# A nanobody against an Lnb N-terminal periplasmic domain-containing protein

The target was an Lnb N-terminal periplasmic domain-containing protein from Pseudomonadota, possibly a single domain of it.

Target sequence: MALWRWPAAEPSNARDWLTEYARLPTVEWGEQGKVTLRNVRNFTYRTRDDYSPDWYDAEYDLNQAATVDVIASYWSGKSIAHLFLSFGFQDGRHLAISIETRRSRGQYFSTWRGFFNYYMLTYVVADERDLIGVRTDVRREQVYLYPVQIAAPTVRQLLLEYLRRIDQLSQRPEFYHTLSNNCTSNILRHAAAVSPAIRYHWRVLVSGYADRYVYDLGLLDNELPFEQLKQRSLIVRPPEAVIDADFSRQIRRVTA

Starting nanobody, numbered sequentially along the chain: QVQLVETGGGLVQAGGSLRLSCATSGFTSEIVAAGWYRQAPGKERELVASIISDVIIEYADSVKGRFTISRDNAKNTISLEMNSLKPDDTAVYYCNIMELENLNKGNWGQGTQVTVSS

The predicted pose of the binder on its target:
């Protein structure tokens, strides 16, 4: 009989994690809407497998959270998008948060393995240069950036939902699950906390275009047909572009 | 109780082709995903191919471009078309499925032997 790693283990934050997942983000709650985030990831990638690890700590004022963008990344094969959010602050900073598998040494992502408690669920809290830049400039994925059309108080509530979840997972780890506990299911559960009409069903994930689903909810620039909006939302990087301190401005549309 | 019966294995020369089939029965809810594994003597069982809701198809790097997984919902079968076979593909091949209502259940069939001669 083969020794398979079927789901017999409890969730754990203590495994031989890949460097990209070696540090969990932590939240230190301050007064009057201030928070300190520890272990914000900001790796510098040269290739998929050659990178310089880096993390920083930063203080944010949640009252200054002003915008949120949906990032939709399509990798080779176009079978499913990875969705994550990027929160913009009045001081010009952005905080990207990707809900994904926490992988240990010897693991790589497999949608199938996500059915078997193979991965922990993790919220990767990172600089846009890391989370977006790796996908656009290194992995060469098709990446779309969609501004979400909601008021700043709602953006703050959504970010608070994310931070509370991050705090919870540091205490009580959970397994990733391909249909029920993944990037899309958690984004929509957070959205439901601020807009109760929103519901997750696993078929949203496999419809092929979860960004279309967000559009159908009326949350994007719905004055445009979706196909036109998607085309305009593609992040375009010139071949000579480099990932630098201006990255967050460069990836956002500017007036022609 | 889910039952899985793998067929289609055999002896084939390098460069040849085989089609494996997995007959499924006994499920009580929608089958949302299926996968093929293989195990060579003295090695760990490895995932070869998977298909989720006919949309998400993934392959191990060692078989990409040579193997094709497909699913026939009308016949409740999962197939693995194997082309350009190599001696390193020699193994017992197993299928598995995931039901919507019984996620995390891991039933195995008897498997089917594939032997690729050089």
């Amino acid at each position: 009989m083969a020794l398979w790693r079927w789901p017999a283990a409890e969730p754990s934050n203590a495994r031989d994690w890949l460097t990209e997942y070696a540090r969990l983000p932590t939240v230190e709650w301050g007064e009057q809407g201030k928070v300190t985030l520890r272990n914000v990831r900001n790796f510098t990638y040269r290739t998929r497998d050659d990178y310089s690890p880096d993390w920083y700590d930063a203080e944010y004022d949640l009252n200054q959270a002003a915008t949120v963008d949906v990032i939709a990344s399509y990798w080779s094969g176009k079978s499913i998008a990875h969705l994550f959010l990027s929160f913009g602050f009045q001081d010009g900073r952005h905080l990207a948060i990707s809900i994904e598998t926490r992988r240990s040494r010897g693991q790589y992502f497999s949608t199938w393995r996500g059915f078997f408690n193979y991965y922990m669920l993790t919220y990767v809290v990172a600089d846009e240069r890391d989370l977006i830049g790796v996908r656009t400039d290194v992995r060469r994925e098709q990446v779309y950036l969609y501004p979400v059309q909601i008021a700043a108080p709602t953006v703050r509530q959504l970010l608070l939902e994310y931070l509370r979840r991050i705090d919870q997972l540091s205490q009580r780890p959970e397994f990733y699950h391909t249909l029920s506990n993944n990037c899309t299911s958690n984004i929509l559960r957070h959205a439901a906390a601020v807009s109760p009409a929103i519901r997750y069903h696993w078929r949203v994930l496999v419809s092929g275009y979860a960004d279309r689903y967000v559009y159908d909810l009326g949350l994007l620039d719905n004055e445009l047909p979706f196909e036109q909006l998607k085309q305009r939302s593609l992040i375009v990087r010139p071949p000579e572009a480099v990932i630098d301190a201006d990255f967050s401005r460069q990836i956002r549309r500017v007036t022609a | 109780q889910v039952q899985l019966v793998e067929t289609g294995g055999g002896l084939v020369q390098a460069g040849g082709s085989l089609r494996l089939s997995c007959a499924t029965s006994g499920f009580t809810s929608e089958i949302v995903a299926a996968g093929w594994y293989r195990q060579a003597p003295g090695k760990e069982r490895e995932l070869v191919a998977s298909i989720i809701s006919d949309v998400i198809i993934e392959y191990a790097d060692s078989v990409k471009g040579r193997f094709t997984i497909s699913r026939d919902n009308a016949k409740n079968t999962i197939s693995l078309e194997m082309n350009s076979l190599k001696p390193d593909d020699t193994a017992v091949y197993y299928c598995n499925i995931m039901e919507l209502e019984n996620l995390n259940k891991g039933n195995w069939g008897q498997g089917t032997q594939v032997t690729v001669s050089s």

All structures and binding effects described here were predicted by computation, and none was measured in a laboratory.

## The CDR1 and CDR2 surface

The first variant was I52->Y, at a CDR2 isoleucine that rested against target residues T111 and F115. Predicted affinity was far lower, and the starting design was kept. No reliable bound arrangement emerged, so the new contacts were unknown, but a large, rigid phenol ring may not have fitted the space the isoleucine filled.

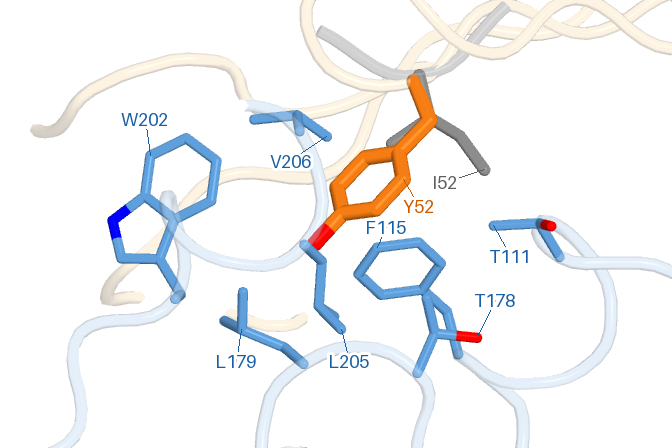
I52->Y near target T111, F115 and W202, with the old side chain gray, the new one orange and target residues blue. Here and below, any dashes link polar atoms that lie close in one sampled model; the description keeps to bonds found in a majority of the models.

Next came A34->T + S53->M + I56->D. In the nanobody, A34 grazed the target's W112, S53 lay against W202 and V206, and I56 touched I80 and T111. The combination was computed to be highly unfavorable and was dropped. The model could not place it with confidence. A charged aspartate beside the target's hydrophobic I80 was a plausible cost, although no edit could be singled out.

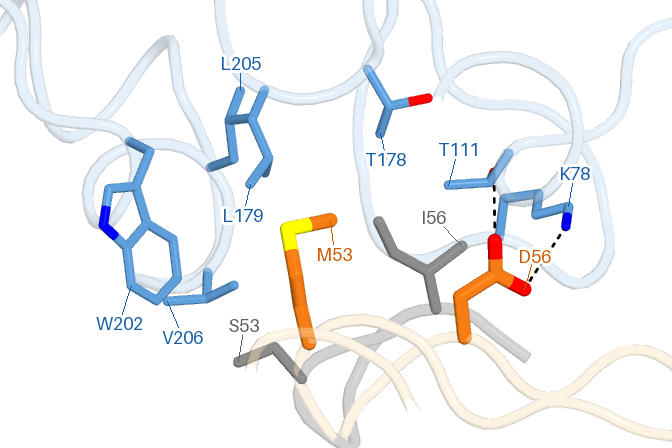
S53->M and I56->D, with target T111, L179, W202 and V206.

A33->V enlarged a CDR1 alanine that sat against the target's W112 and F115. This edit was predicted to weaken binding greatly, leaving the starting design in place. Again there was no dependable model of the complex. The two aromatic rings probably left room for a methyl group but not for a branched side chain.

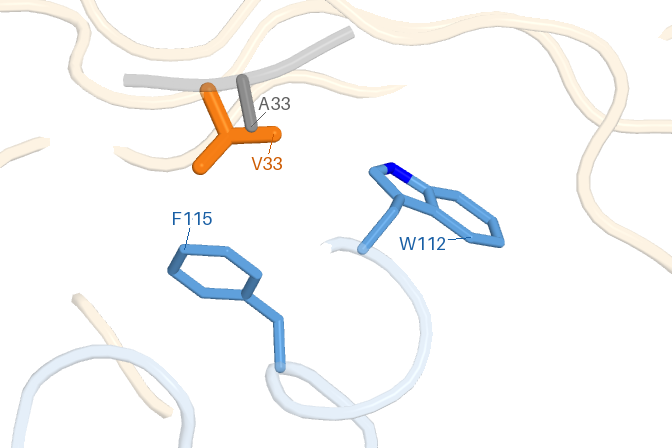
A33->V beside target W112 and F115.

In S50->A + S53->L + N96->V, three polar residues became nonpolar. S50 in CDR2 and N96 in CDR3 had both touched the target's W112, while S53 had touched W202 and V206. Predicted affinity was higher, and this became the best design so far.

A50 and V96 stayed against W112, and L53 extended its contacts to the target's L179 and L205. The nanobody's I52 also reached W112, and E58 gained a hydrogen bond to that residue's backbone. Burying a polar group without a partner is costly, so nonpolar side chains probably suited these surfaces better, though each edit's share was unknown.

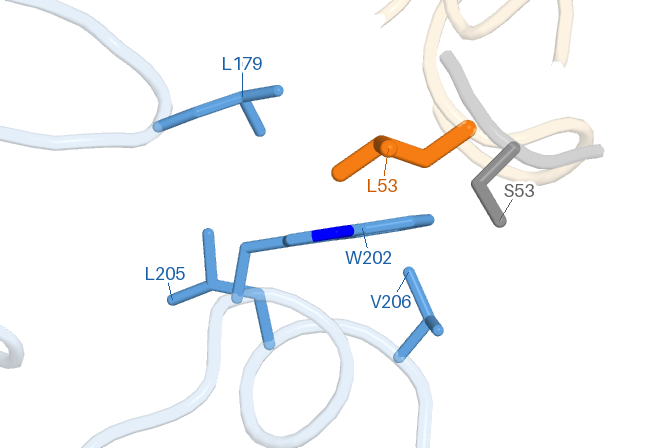
S53->L among target L179, W202, L205 and V206.

## Side chains facing F115 and W202

N104->R replaced a CDR3 asparagine that only brushed the target's F115. Predicted affinity was essentially unchanged, and the edit was not adopted. The arginine formed a hydrogen bond to target N117, while the nanobody's M98 lost contact with F115. A hydrogen bond at the edge of an interface competes with water, which may explain why it added so little.

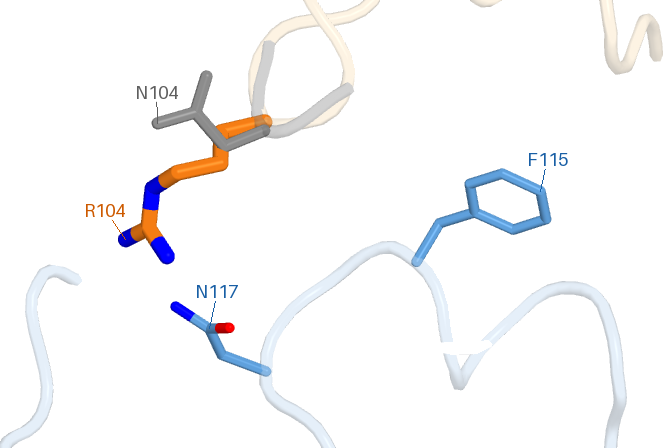
N104->R near target F115 and N117.

The following variant combined A34->H + I52->L + L53->Y. A34 was still at the fringe of the target's W112, I52 contacted T111, W112 and F115, and L53 lay on the patch formed by L179, W202, L205 and V206. By the model, it was much less likely to bind than the best design so far, and it was discarded. Its position on the target was uncertain. Two added rings and a differently branched residue at 52 could each have disturbed the fit.

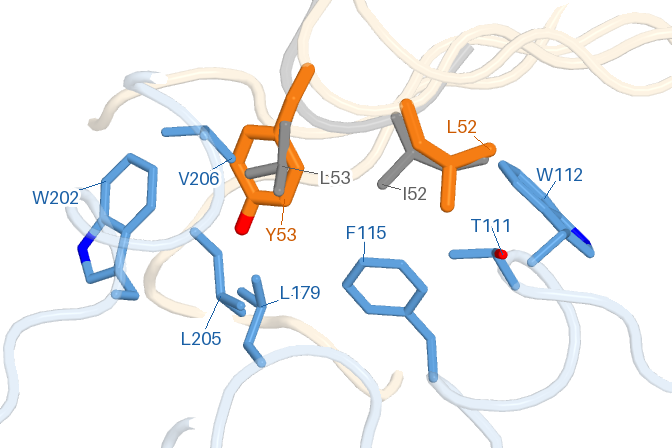
L53->Y and I52->L, with target T111, W112, F115, L179, W202 and V206.

A34->L + L100->F enlarged both that marginal alanine and a CDR3 leucine resting on the target's W202. The pair was computed to be about neutral and was not retained. L34 still hardly reached W112, whereas F100 touched L179 as well as W202. Elsewhere the nanobody gained contacts with target I80 and L3, but its A33 lost F115, L103 lost H177 and W108 lost W4. The extra bulk seemed to redistribute the packing without improving it.

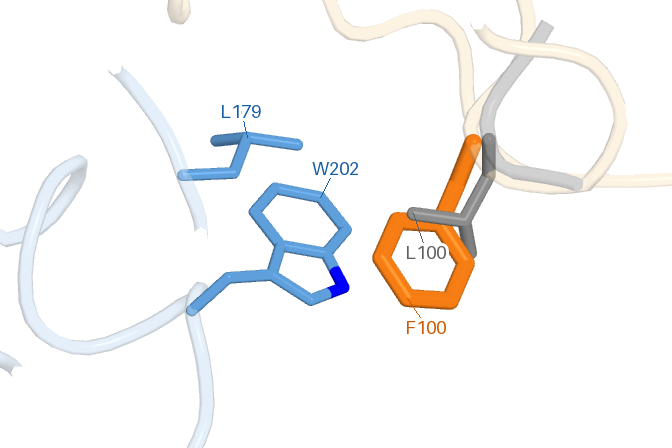
L100->F beside target L179 and W202.

## The CDR3 loop

L100->A + G106->M shortened the leucine on the target's W202 and added a side chain where glycine had made no lasting contact. Together the edits were predicted to strengthen binding, and both were carried forward.

A100 still touched W202, and M106 settled against the target's W112 and F116. Meanwhile the nanobody's M98 lost contact with W112, and L103 with F115. Flexible, nonpolar methionine is well suited to aromatic surfaces, making the new packing an attractive explanation, but its effect was not separated from that of the smaller residue at 100.

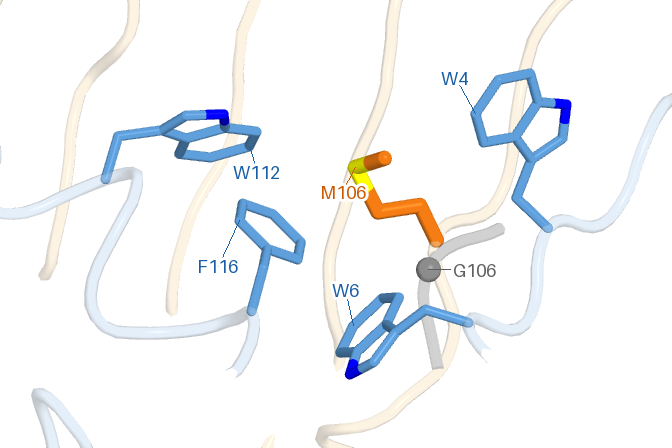
G106->M with target W4, W6, W112 and F116.

M98->V altered a methionine that now lay against the target's F115 and F116. The change was computed to be favorable, giving a new best design so far.

V98 kept both phenylalanine contacts and regained W112. The nanobody's V55 and I56 reached target V206, and L103 made a backbone hydrogen bond to H177, although E30 no longer packed against W202, nor L53 against L205. A compact side chain with little flexibility to lose may have seated better in the aromatic cluster, particularly with M106 now sharing it.

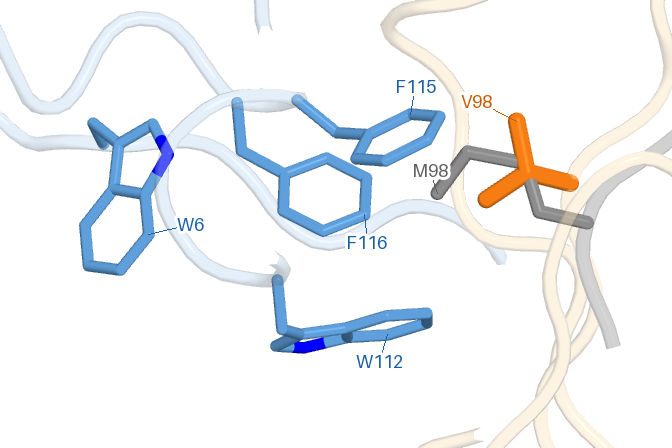
M98->V among target W6, W112, F115 and F116.

N104->S shortened an asparagine that, by this stage, formed hydrogen bonds to the target's N117 and to the backbone of F115. Predicted affinity stayed about level, so N104 remained. Serine kept the backbone bond and gave up the one to N117, suggesting that the latter was dispensable.

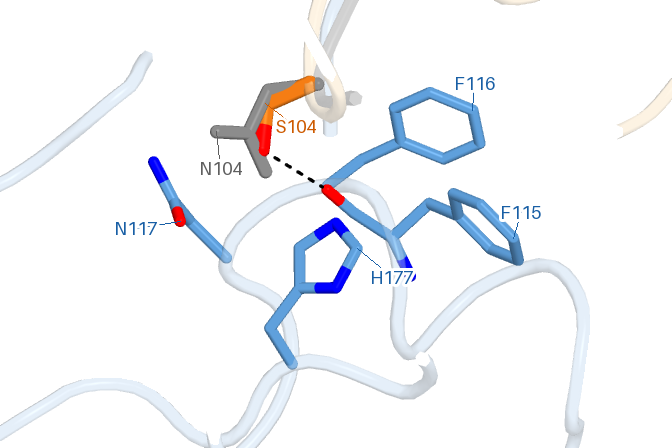
N104->S near target F115, F116, N117 and H177.

## The CDR2 strand and the polar rim

I52->F + I56->Q + E58->H changed three CDR2 residues. I52 touched the target's T111, W112 and F115, and I56 touched I80, T111 and V206. E58 formed hydrogen bonds to S110 and to the backbone of T111 and W112. The variant was predicted to weaken binding severely and was set aside.

No credible complex was obtained. The ring at 52 recalled the earlier tyrosine, but a polar residue at 56 or the loss of the carboxylate at 58 could also have been responsible.

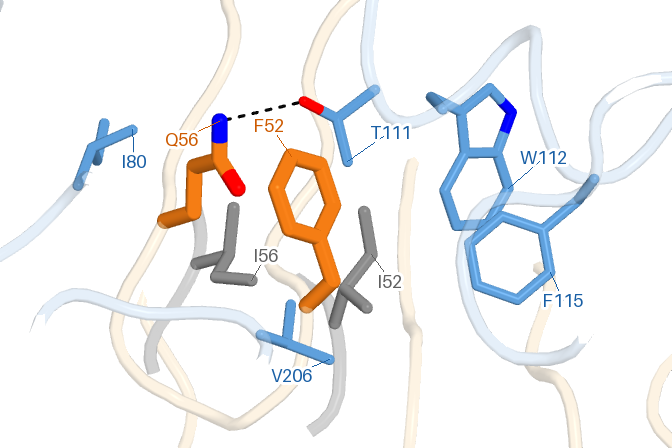
I52->F and I56->Q, with target I80, T111, W112, F115 and V206.

E58->D + A100->L shortened that hydrogen-bonding glutamate and restored leucine where alanine touched the target's W202. Predicted affinity was lower, and neither edit was kept.

D58 lost the hydrogen bonds and only grazed S110, while L100 stayed on W202. The nanobody's E30 regained contact with W202, but L103 lost it, and I56 left V206. Aspartate has the same charge as glutamate but is one methylene shorter, so insufficient reach was a likely cause. The leucine may also have contributed.

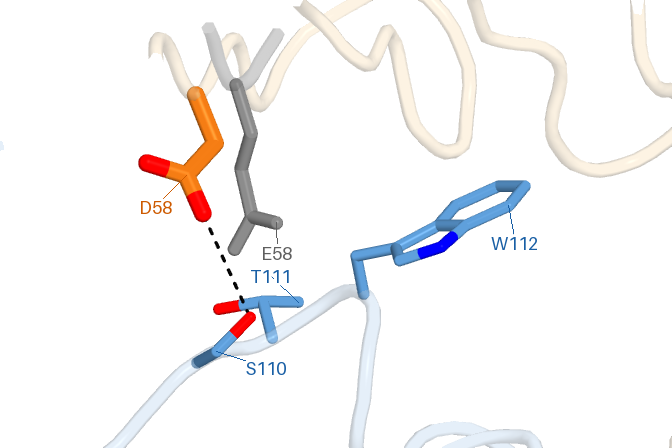
E58->D beside target S110, T111 and W112.

Another variant carried E30->D + G35->A + N104->G. In CDR1, E30 formed a salt bridge with the target's R203, and G35 scarcely touched W112. N104 held its hydrogen bonds to N117 and the F115 backbone. By the model, this variant was less likely to bind, and the best design so far stood.

D30 preserved the salt bridge and A35 packed against W112, but G104 made only faint contact with F115 and F116. The nanobody's V55 and I56 also lost V206, and L103 lost W202. Glycine may have cost polar contacts and loosened CDR3, or the added methyl at 35 may have shifted the fit; the variant could not distinguish these possibilities.

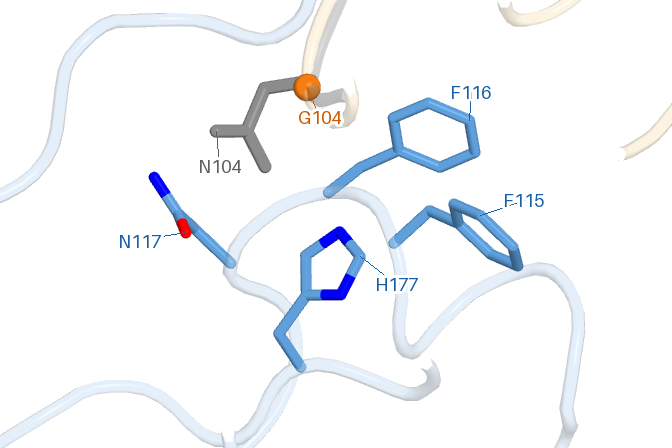
N104->G with target F115, F116, N117 and H177.

N104->K placed a long, positively charged side chain where asparagine bonded to the target's N117 and F115 backbone. The edit made no appreciable difference to predicted affinity and was not taken up. Lysine gave up the backbone bond, kept one to N117, and lay against N117 and H177. As with arginine and serine, one set of polar contacts apparently served about as well as another.

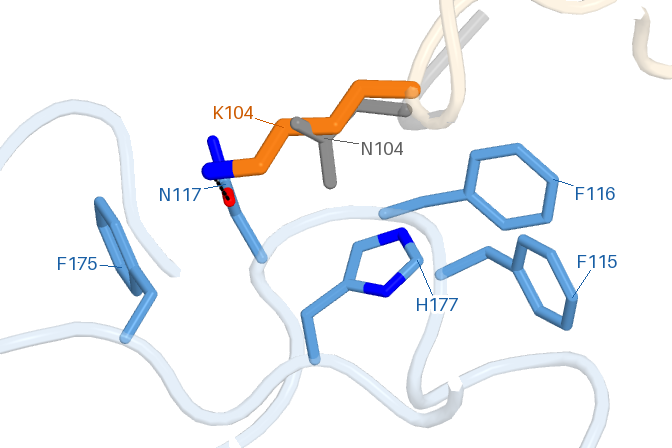
N104->K near target F115, N117 and H177.

## The interface as a whole

The best design overall carried S50->A + S53->L + N96->V + M98->V + L100->A + G106->M. Its predicted affinity was far higher than that of the starting nanobody, and its interface was modelled with confidence.

Final sequence: QVQLVETGGGLVQAGGSLRLSCATSGFTSEIVAAGWYRQAPGKERELVAAIILDVIIEYADSVKGRFTISRDNAKNTISLEMNSLKPDDTAVYYCVIVEAENLNKMNWGQGTQVTVSS

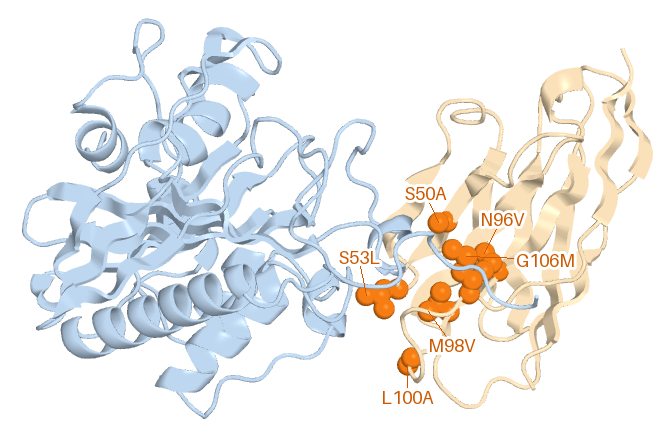
The final complex, with the target pale blue, the nanobody pale orange and the side chains that differ from the start as orange spheres.

The predictions favored a close nonpolar fit to two target surfaces. Around W112, F115 and F116, the preferred nanobody residues were alanine at 33 and 50, isoleucine at 52, valine at 96 and 98, and methionine at 106, supported by framework Y37 and L47. Around L179, W202 and V206, the best design used V32, L53, V55, I56 and a small A100. Of the adopted edits, only M98->V was tested alone.

At the rim, the predictions favored keeping glutamate at 58, long enough to reach target S110 and the backbone of T111 and W112. Either acidic residue at 30 could pair with R203, and position 104 tolerated polar side chains of very different lengths.

The clearest changes to avoid were valine at 33 and tyrosine at 52, each of which sharply lowered predicted affinity by itself. Other replacements at 52, polar or charged residues at 56, substitutions at 58 and glycine at 104 were also suspect, but appeared only in combinations computed to be unfavorable.